Side-chain swaps in a minibinder against a nitrite reductase small subunit

The target was the small subunit of nitrite reductase (NADH) from Actinomycetes.

Target sequence: MSTPTPTPTPTLPLPASPDRLWVAACDSDRLTRERGVAVLLPDGSQAAVFRTHDDVLYAVGNIDPFSGAAVISRGIVGDRAGEPTVASPMLKQVFSLRSGRCLDEPDTGLATYAVRLREGVIDVSTRPDEAAT

Starting binder sequence: SEEEREFIEMGVNLIGGGMSPEERKELRKLLKEIVEKVGVDRLFELLKDFFNKYHLIEDDDDNYELFYNFVRERVQ

Predicted starting complex, target first:
């Protein structure tokens, strides 16, 4: 496959890339709307997976870059003008769930991860999305 | 004191997501005692260290007890 998509990774089922490995985060019905779950990845890093009110799944890094704490999955899901967001529970910075970018401090952000729904299980890619070329 | 309230509320939001109102009241009391004993900077580091150590995935009544014991071992 030639390039990552220039758009955010879709949250609906998509064909798996041969180069992409997946970790099961949880059963889909365990992740309620407006809530997050943390996932420990094989390399020791952590992802946070969210379901928004419109049933879309997002995955971002779980480490809050401002505090250094692994708490993003416990953040408050919201939106700014239709952009889905999560606010860190420690220092209250707000990150786009689509891009990972901190909205008020744009030089800082979270990694984003591909997420998929597979036979009732939410999977997260073990590798973060790369920046667009 | 405003700073202290902010840090206590931070702890309640982090740990208390699955708790009843009564349990959150007890958590707030514990966090206040920690701040009074060791200050907000130490509470912040305790919370950071706690979540980084245990990889707490779900809200659970056990999170309060884990946090309580974690603090007790480190703040005598």
């Amino acid at each position: 496959m030639s390039t990552p998509t220039p758009t955010p990774t879709p949250t609906l089922p998509l064909p798996a890339s041969p180069d992409r490995l997946w970790v099961a985060a949880c059963d889909s019905d365990r992740l309620t709307r407006e809530r997050g779950v943390a996932v420990l990845l094989p390399d020791g890093s952590q992802a946070a997976v969210f379901r928004t009110h419109d049933d879309v799944l997002y995955a971002v890094g779980n480490i809050d870059p401002f505090s250094g704490a692994a708490v993003i999955s416990r953040g408050i899901v919201g939106d700014r003008a239709g952009e889905p967001t999560v606010a860190s529970p420690m220092l209250k910075q707000v990150f786009s769930l689509r891009s990972g970018r901190c909205l008020d401090e744009p030089d800082t952000g979270l990694a984003t991860y591909a997420v998929r729904l597979r036979e009732g299980v939410i999977d997260v890619s073990t590798r973060p999305d790369e920046a667009a070329t | 004191s405003e700073e202290e309230r902010e840090f206590i509320e931070m702890g309640v939001n982090l740990i208390g997501g699955g708790m009843s109102p009564e349990e959150r009241k007890e958590l707030r009391k514990l966090l206040k005692e920690i701040v009074e004993k060791v200050g907000v900077d130490r509470l912040f580091e305790l919370l950071k260290d706690f979540f980084n150590k245990y990889h707490l995935i779900e809200d659970d009544d056990d999170n309060y007890e884990l946090f309580y014991n974690f603090v007790r071992e480190r703040v005598q």

All structures and effects on binding described here were computed rather than measured, and are presumably reasonable guesses.

The first trial made the swaps H55->Y/E58->Q in the loop after the binder's third helix, where H55 had packed on the target's Q46 and E58 had formed a salt bridge with its R30. The variant was predicted to bind better than the starting design and replaced it as the reference, the best design so far. Y55 reached the target's L40 as well as Q46, while Q58 only grazed R30, V37 and R74. The larger ring may have more than repaid the lost salt bridge, although the swaps were not tested separately.

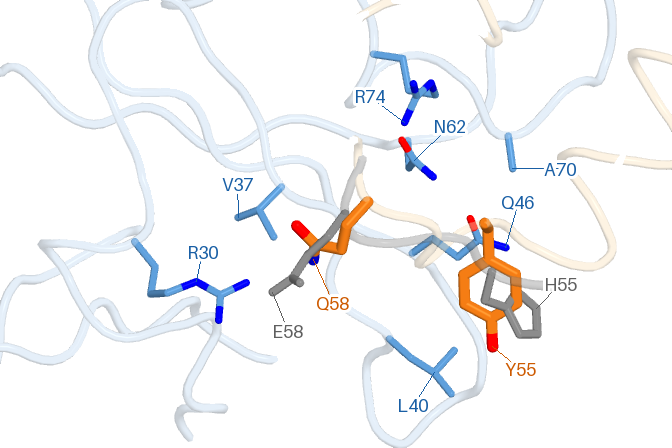
H55->Y/E58->Q near the target's R30, L40, Q46 and R74, with old side chains in gray, new ones in orange and target residues in blue. These views use one predicted model apiece and draw its polar contacts as dashes; a bond that most other predictions lack is treated as absent in the text.

The second trial introduced G18->Q in the loop after the first helix, where the glycine had no steady contact with the target. Relative to the reference, this made a poorer predicted binder. Q18 only brushed the target's R35, and the binder's L56 lost its packing on the target's V39, so the added side chain seemed to offer too little in this setting.

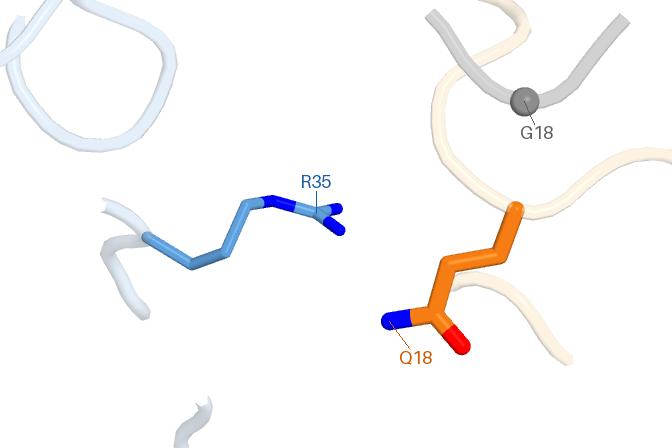
G18->Q beside the target's R35.

In the third trial, D59->R replaced a loop aspartate that formed salt bridges with the target's R35 and R74. With this swap in place, the binder was predicted to underperform the reference. R59 packed on R35 but brought a like charge close to it, and trading attraction for repulsion was the likely cost.

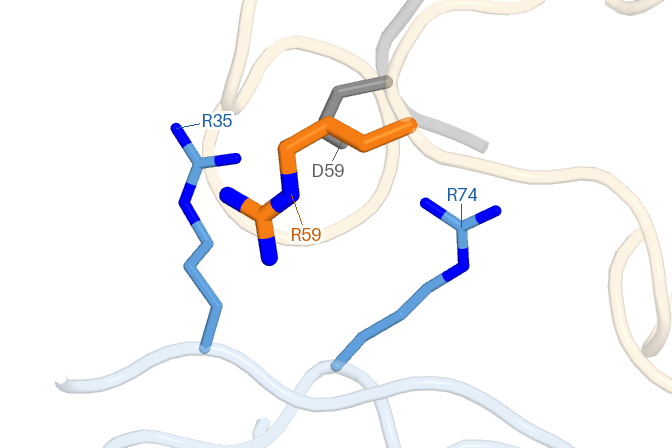
D59->R with the target's R35 and R74.

The fourth trial combined L14->M/L56->N. L14, in the first helix, packed on the target's V71, P89 and M90 and made a backbone hydrogen bond to R74, while the loop residue L56 packed on the target's A38 and V39. The variant was expected to bind less well. M14 kept the leucine's contacts, but N56 barely reached V37 and A38. A polar amide was probably a poor match for this nonpolar strand, though a cost from the methionine could not be excluded.

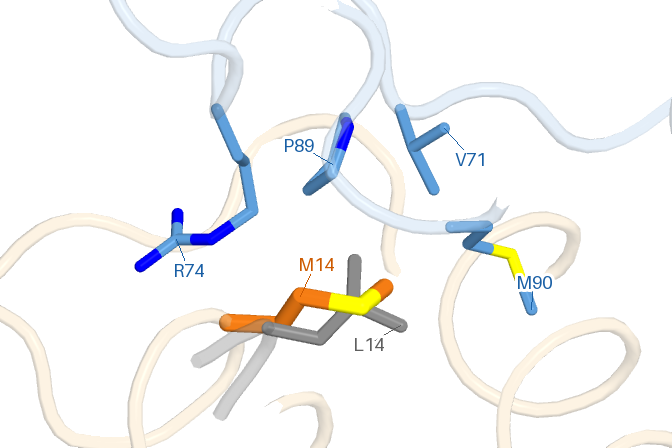
L14->M among the target's V71, R74, P89 and M90.

The fifth trial placed L47->W/K48->W in the third helix, where L47 had grazed the target's M90 and K48 had packed on its G68 and A69. The pair made a far poorer predicted binder than the reference. The variant could not be placed on the target with confidence, so its contacts were unknown. Adjacent tryptophans may have crowded the interface, or the lysine itself may have been needed.

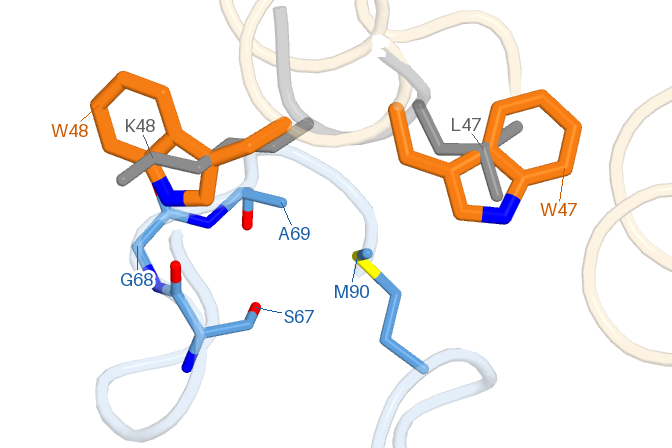
L47->W/K48->W laid onto the earlier design's pose, with the target's S67, G68, A69 and M90.

The sixth trial changed only the lysine lying against the target's G68 and A69, with K48->Q. The resulting binder was predicted to fall far short of the reference, and its pose was again uncertain. Since a modest replacement was enough to do this, bulk was not needed to explain the previous result. The length or charge of lysine probably suited this target loop.

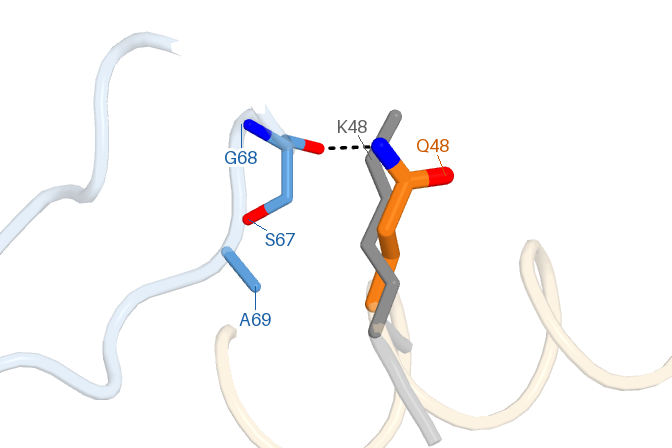
K48->Q beside the target's S67, G68 and A69.

The seventh trial made I57->W at a loop position that hydrogen-bonded to the target's R74 through its backbone. The variant was predicted to bind worse. W57 kept that bond and added no contact, so the contacts did not explain the decline.

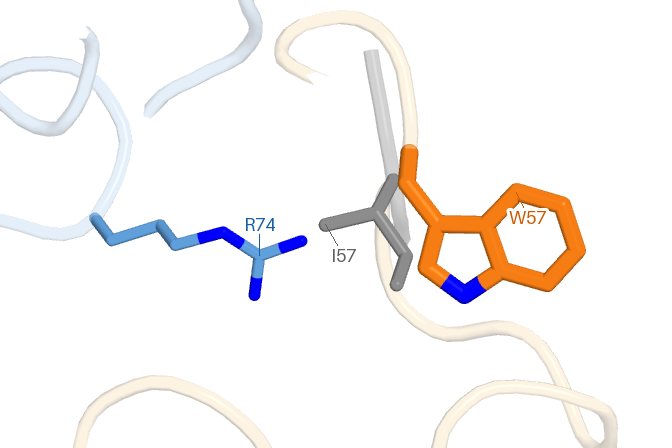
I57->W near the target's R74.

In the eighth trial, Y55->R replaced the tyrosine that packed on the target's L40 and Q46. Relative to the reference, the swap made a much weaker predicted binder, for which no reliable pose emerged. Both histidine and tyrosine had been accommodated here, suggesting that the site favored a flat ring over a flexible, charged chain.

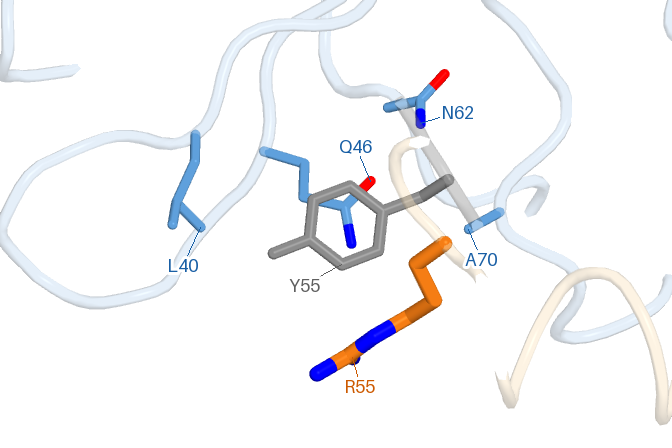
Y55->R with the target's L40, Q46, N62 and A70.

The ninth trial paired L47->V/Q58->H, at positions that had only light contact, L47 with the target's M90 and Q58 with its R30, V37 and R74. With these swaps, the binder was expected to underperform the reference. V47 packed on M90, H58 grazed R30 and R74, and the binder's L14 gained packing on R74. These contacts gave no clear reason for the loss, though valine's low helix propensity may have contributed.

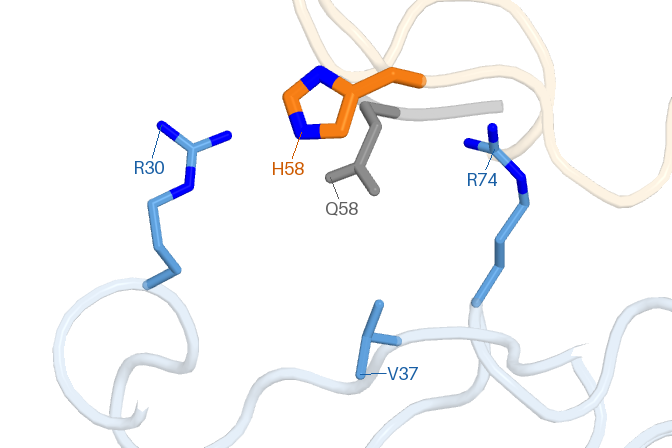
Q58->H near the target's R30, V37 and R74.

The tenth trial introduced G17->Q/L47->Y. G17, in the loop after the first helix, had barely met the target's R74, and L47 had only skimmed its M90. The variant was predicted to bind better and became the reference. Q17 packed on R74 and hydrogen-bonded to its backbone, while Y47 packed on M90. Both plausibly filled space at the interface, but neither could be credited alone.

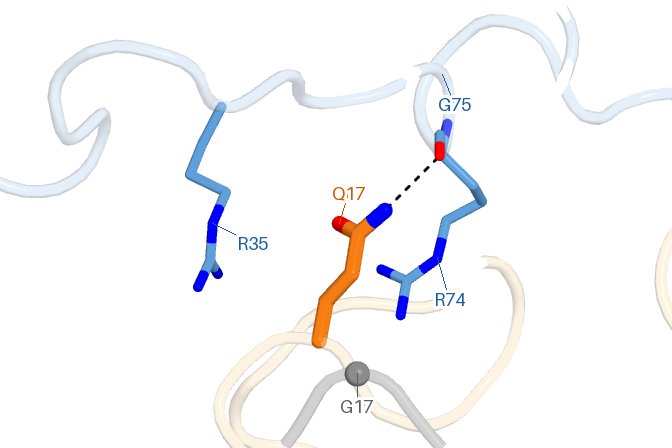
G17->Q with the target's R35, R74 and G75.

The eleventh trial revisited these positions with Q17->K/Y47->M, replacing the glutamine bonded to the target's R74 and the tyrosine resting on its M90. This made a far poorer predicted binder than the reference. M47 still packed on M90, but K17 lost the glutamine's contacts and put a positive charge near the target's R35. Although the binder's L14 gained packing on R74, its K48 lost a hydrogen bond to the backbone of the target's S67, and its L56 left the target's V39. Repulsion near R35 was a likely contributor, as with D59->R.

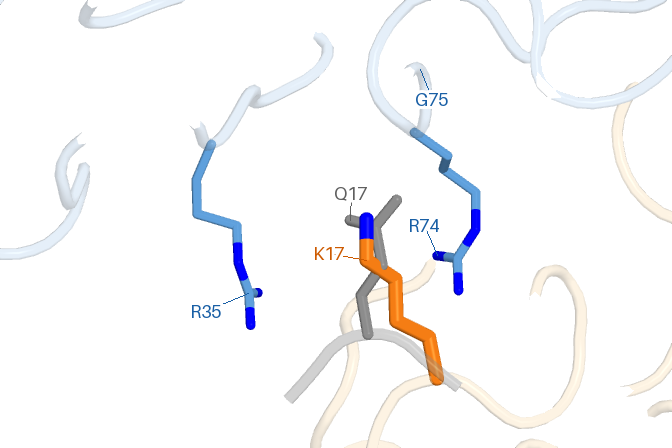
Q17->K with the target's R35, R74 and G75.

The twelfth trial made L14->Y/F44->S. L14 sat against the target's V71, P89 and M90, and F44, in the third helix, against its M90 and L91. With both swaps in place, the binder was predicted to trail the reference by a wide margin, and no dependable pose was found. Tyrosine may have been too large for the leucine's site, and serine too small and polar to cover the phenylalanine's, but their effects could not be separated.

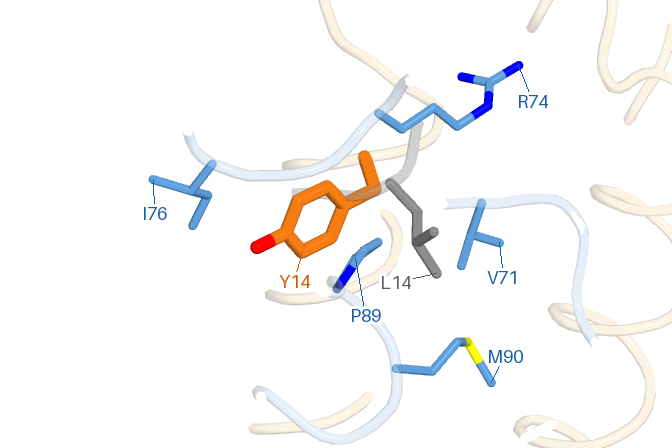
L14->Y among the target's V71, R74, I76, P89 and M90.

In the thirteenth trial, Q17->E/F51->L altered the glutamine that engaged the target's R74 and a third-helix phenylalanine that packed on its V71 and R74. The variant was expected to bind far worse, and its placement was uncertain. Glutamate lacks the amide that can donate a hydrogen bond to a backbone carbonyl, and leucine lacks a broad ring to lay against an arginine. Either loss might have been responsible.

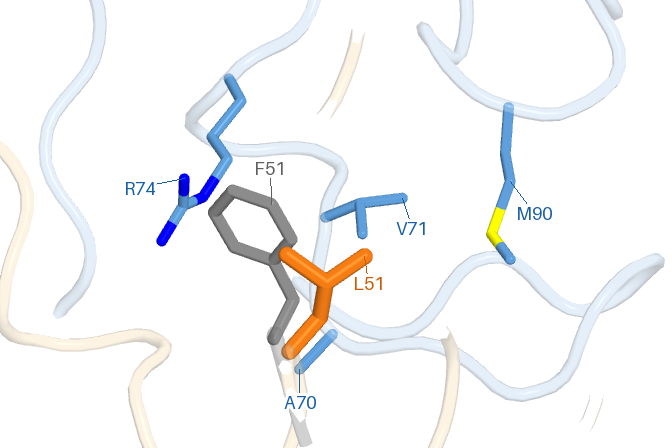
F51->L with the target's A70, V71, R74 and M90.

The fourteenth trial repeated G18->Q, now in a reference carrying Q17 and Y47, where G18 grazed the target's R35. This time the swap made a better predicted binder, and it was carried forward. Q18 packed on R35, the backbones of the binder's I15 and Q58 gained hydrogen bonds to the target's R74, and Y55 gained packing on the target's A70, although Q17 stopped packing on R74. The contrast with the second trial suggested that the intervening swaps, perhaps the neighboring Q17, had positioned the loop so that Q18 could reach its partner.

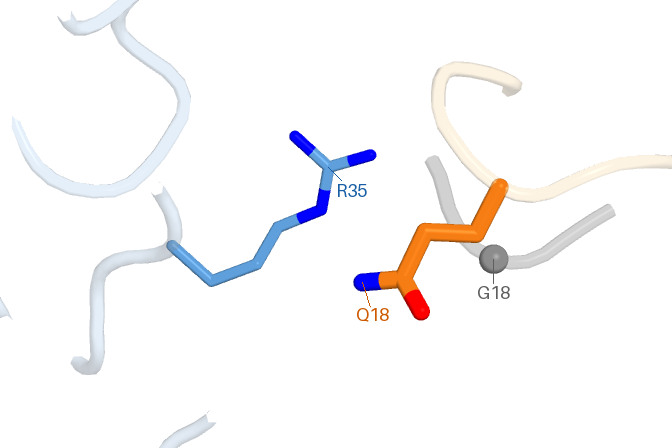
G18->Q beside the target's R35.

The fifteenth trial combined N13->D/N63->L. N13, in the first helix, lay in loose contact with the target's R74, I76, P89 and K92, and N63, in the fourth, just reached R74. With these swaps, the binder was predicted to outbind the reference, which it replaced. D13 packed on I76 and formed a salt bridge with K92, and the binder's Q17 regained its packing on R74. L63 remained at the margin, so the new charge pair was the likelier explanation, though it was not isolated.

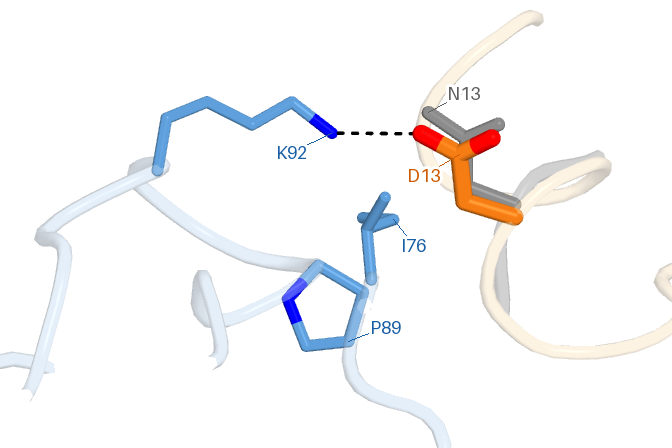
N13->D with the target's I76, P89 and K92.

The sixteenth trial made D60->S in the fourth helix, where the aspartate formed a salt bridge with the target's R74. The variant was predicted to bind about equally well, and the reference was retained. S60 only brushed R74, and the binder's I15 lost its backbone hydrogen bond to that residue. These interactions apparently added little, perhaps because several other binder residues already held R74.

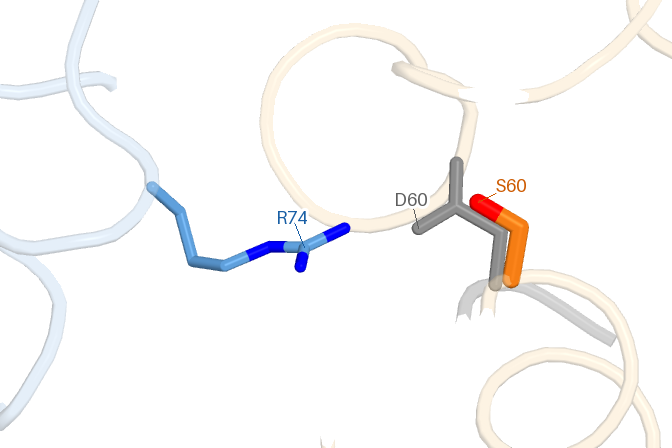
D60->S near the target's R74.

The best design overall was that of the fifteenth trial, which carried N13->D/G17->Q/G18->Q/L47->Y/H55->Y/E58->Q/N63->L. Its interface was modelled with confidence, and it was predicted to bind far better than the starting design.

Final binder sequence: SEEEREFIEMGVDLIGQQMSPEERKELRKLLKEIVEKVGVDRLFELYKDFFNKYYLIQDDDDLYELFYNFVRERVQ

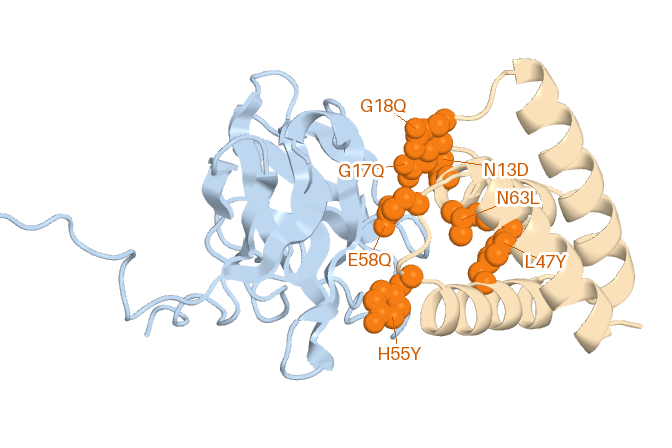
The final complex, with the target in pale blue, the binder in pale orange and side chains that differ from the start as orange spheres.

Taken together, the predictions favored nonpolar cover for the target's V71, P89, M90 and L91, supplied by the binder's M10, L14, F44, Y47 and F51. They also favored lysine at binder position 48 against the target's S67 to A69, beside the hydrogen bond from the binder's N52 to the backbone of the target's A70. Tyrosine suited position 55, near the target's Q46, and leucine suited position 56, on its A38 and V39. Around the target's R35 and R74, the preferred arrangement was backbone hydrogen bonding together with neutral glutamines at 17 and 18, the latter helping only once Q17 and Y47 were present. Aspartate at 13 complemented the target's K92, whereas the salt bridge from position 60 appeared dispensable. Several of these preferences rested on paired swaps and remained tentative.

The predictions argued against positive charge near the target's R35, whether from binder position 17 or 59, and against replacing K48 or putting arginine at 55 or tryptophan at 57. On the evidence of paired swaps, they also discouraged shrinking F44 or F51, enlarging L14 to a ring, or making position 56 polar.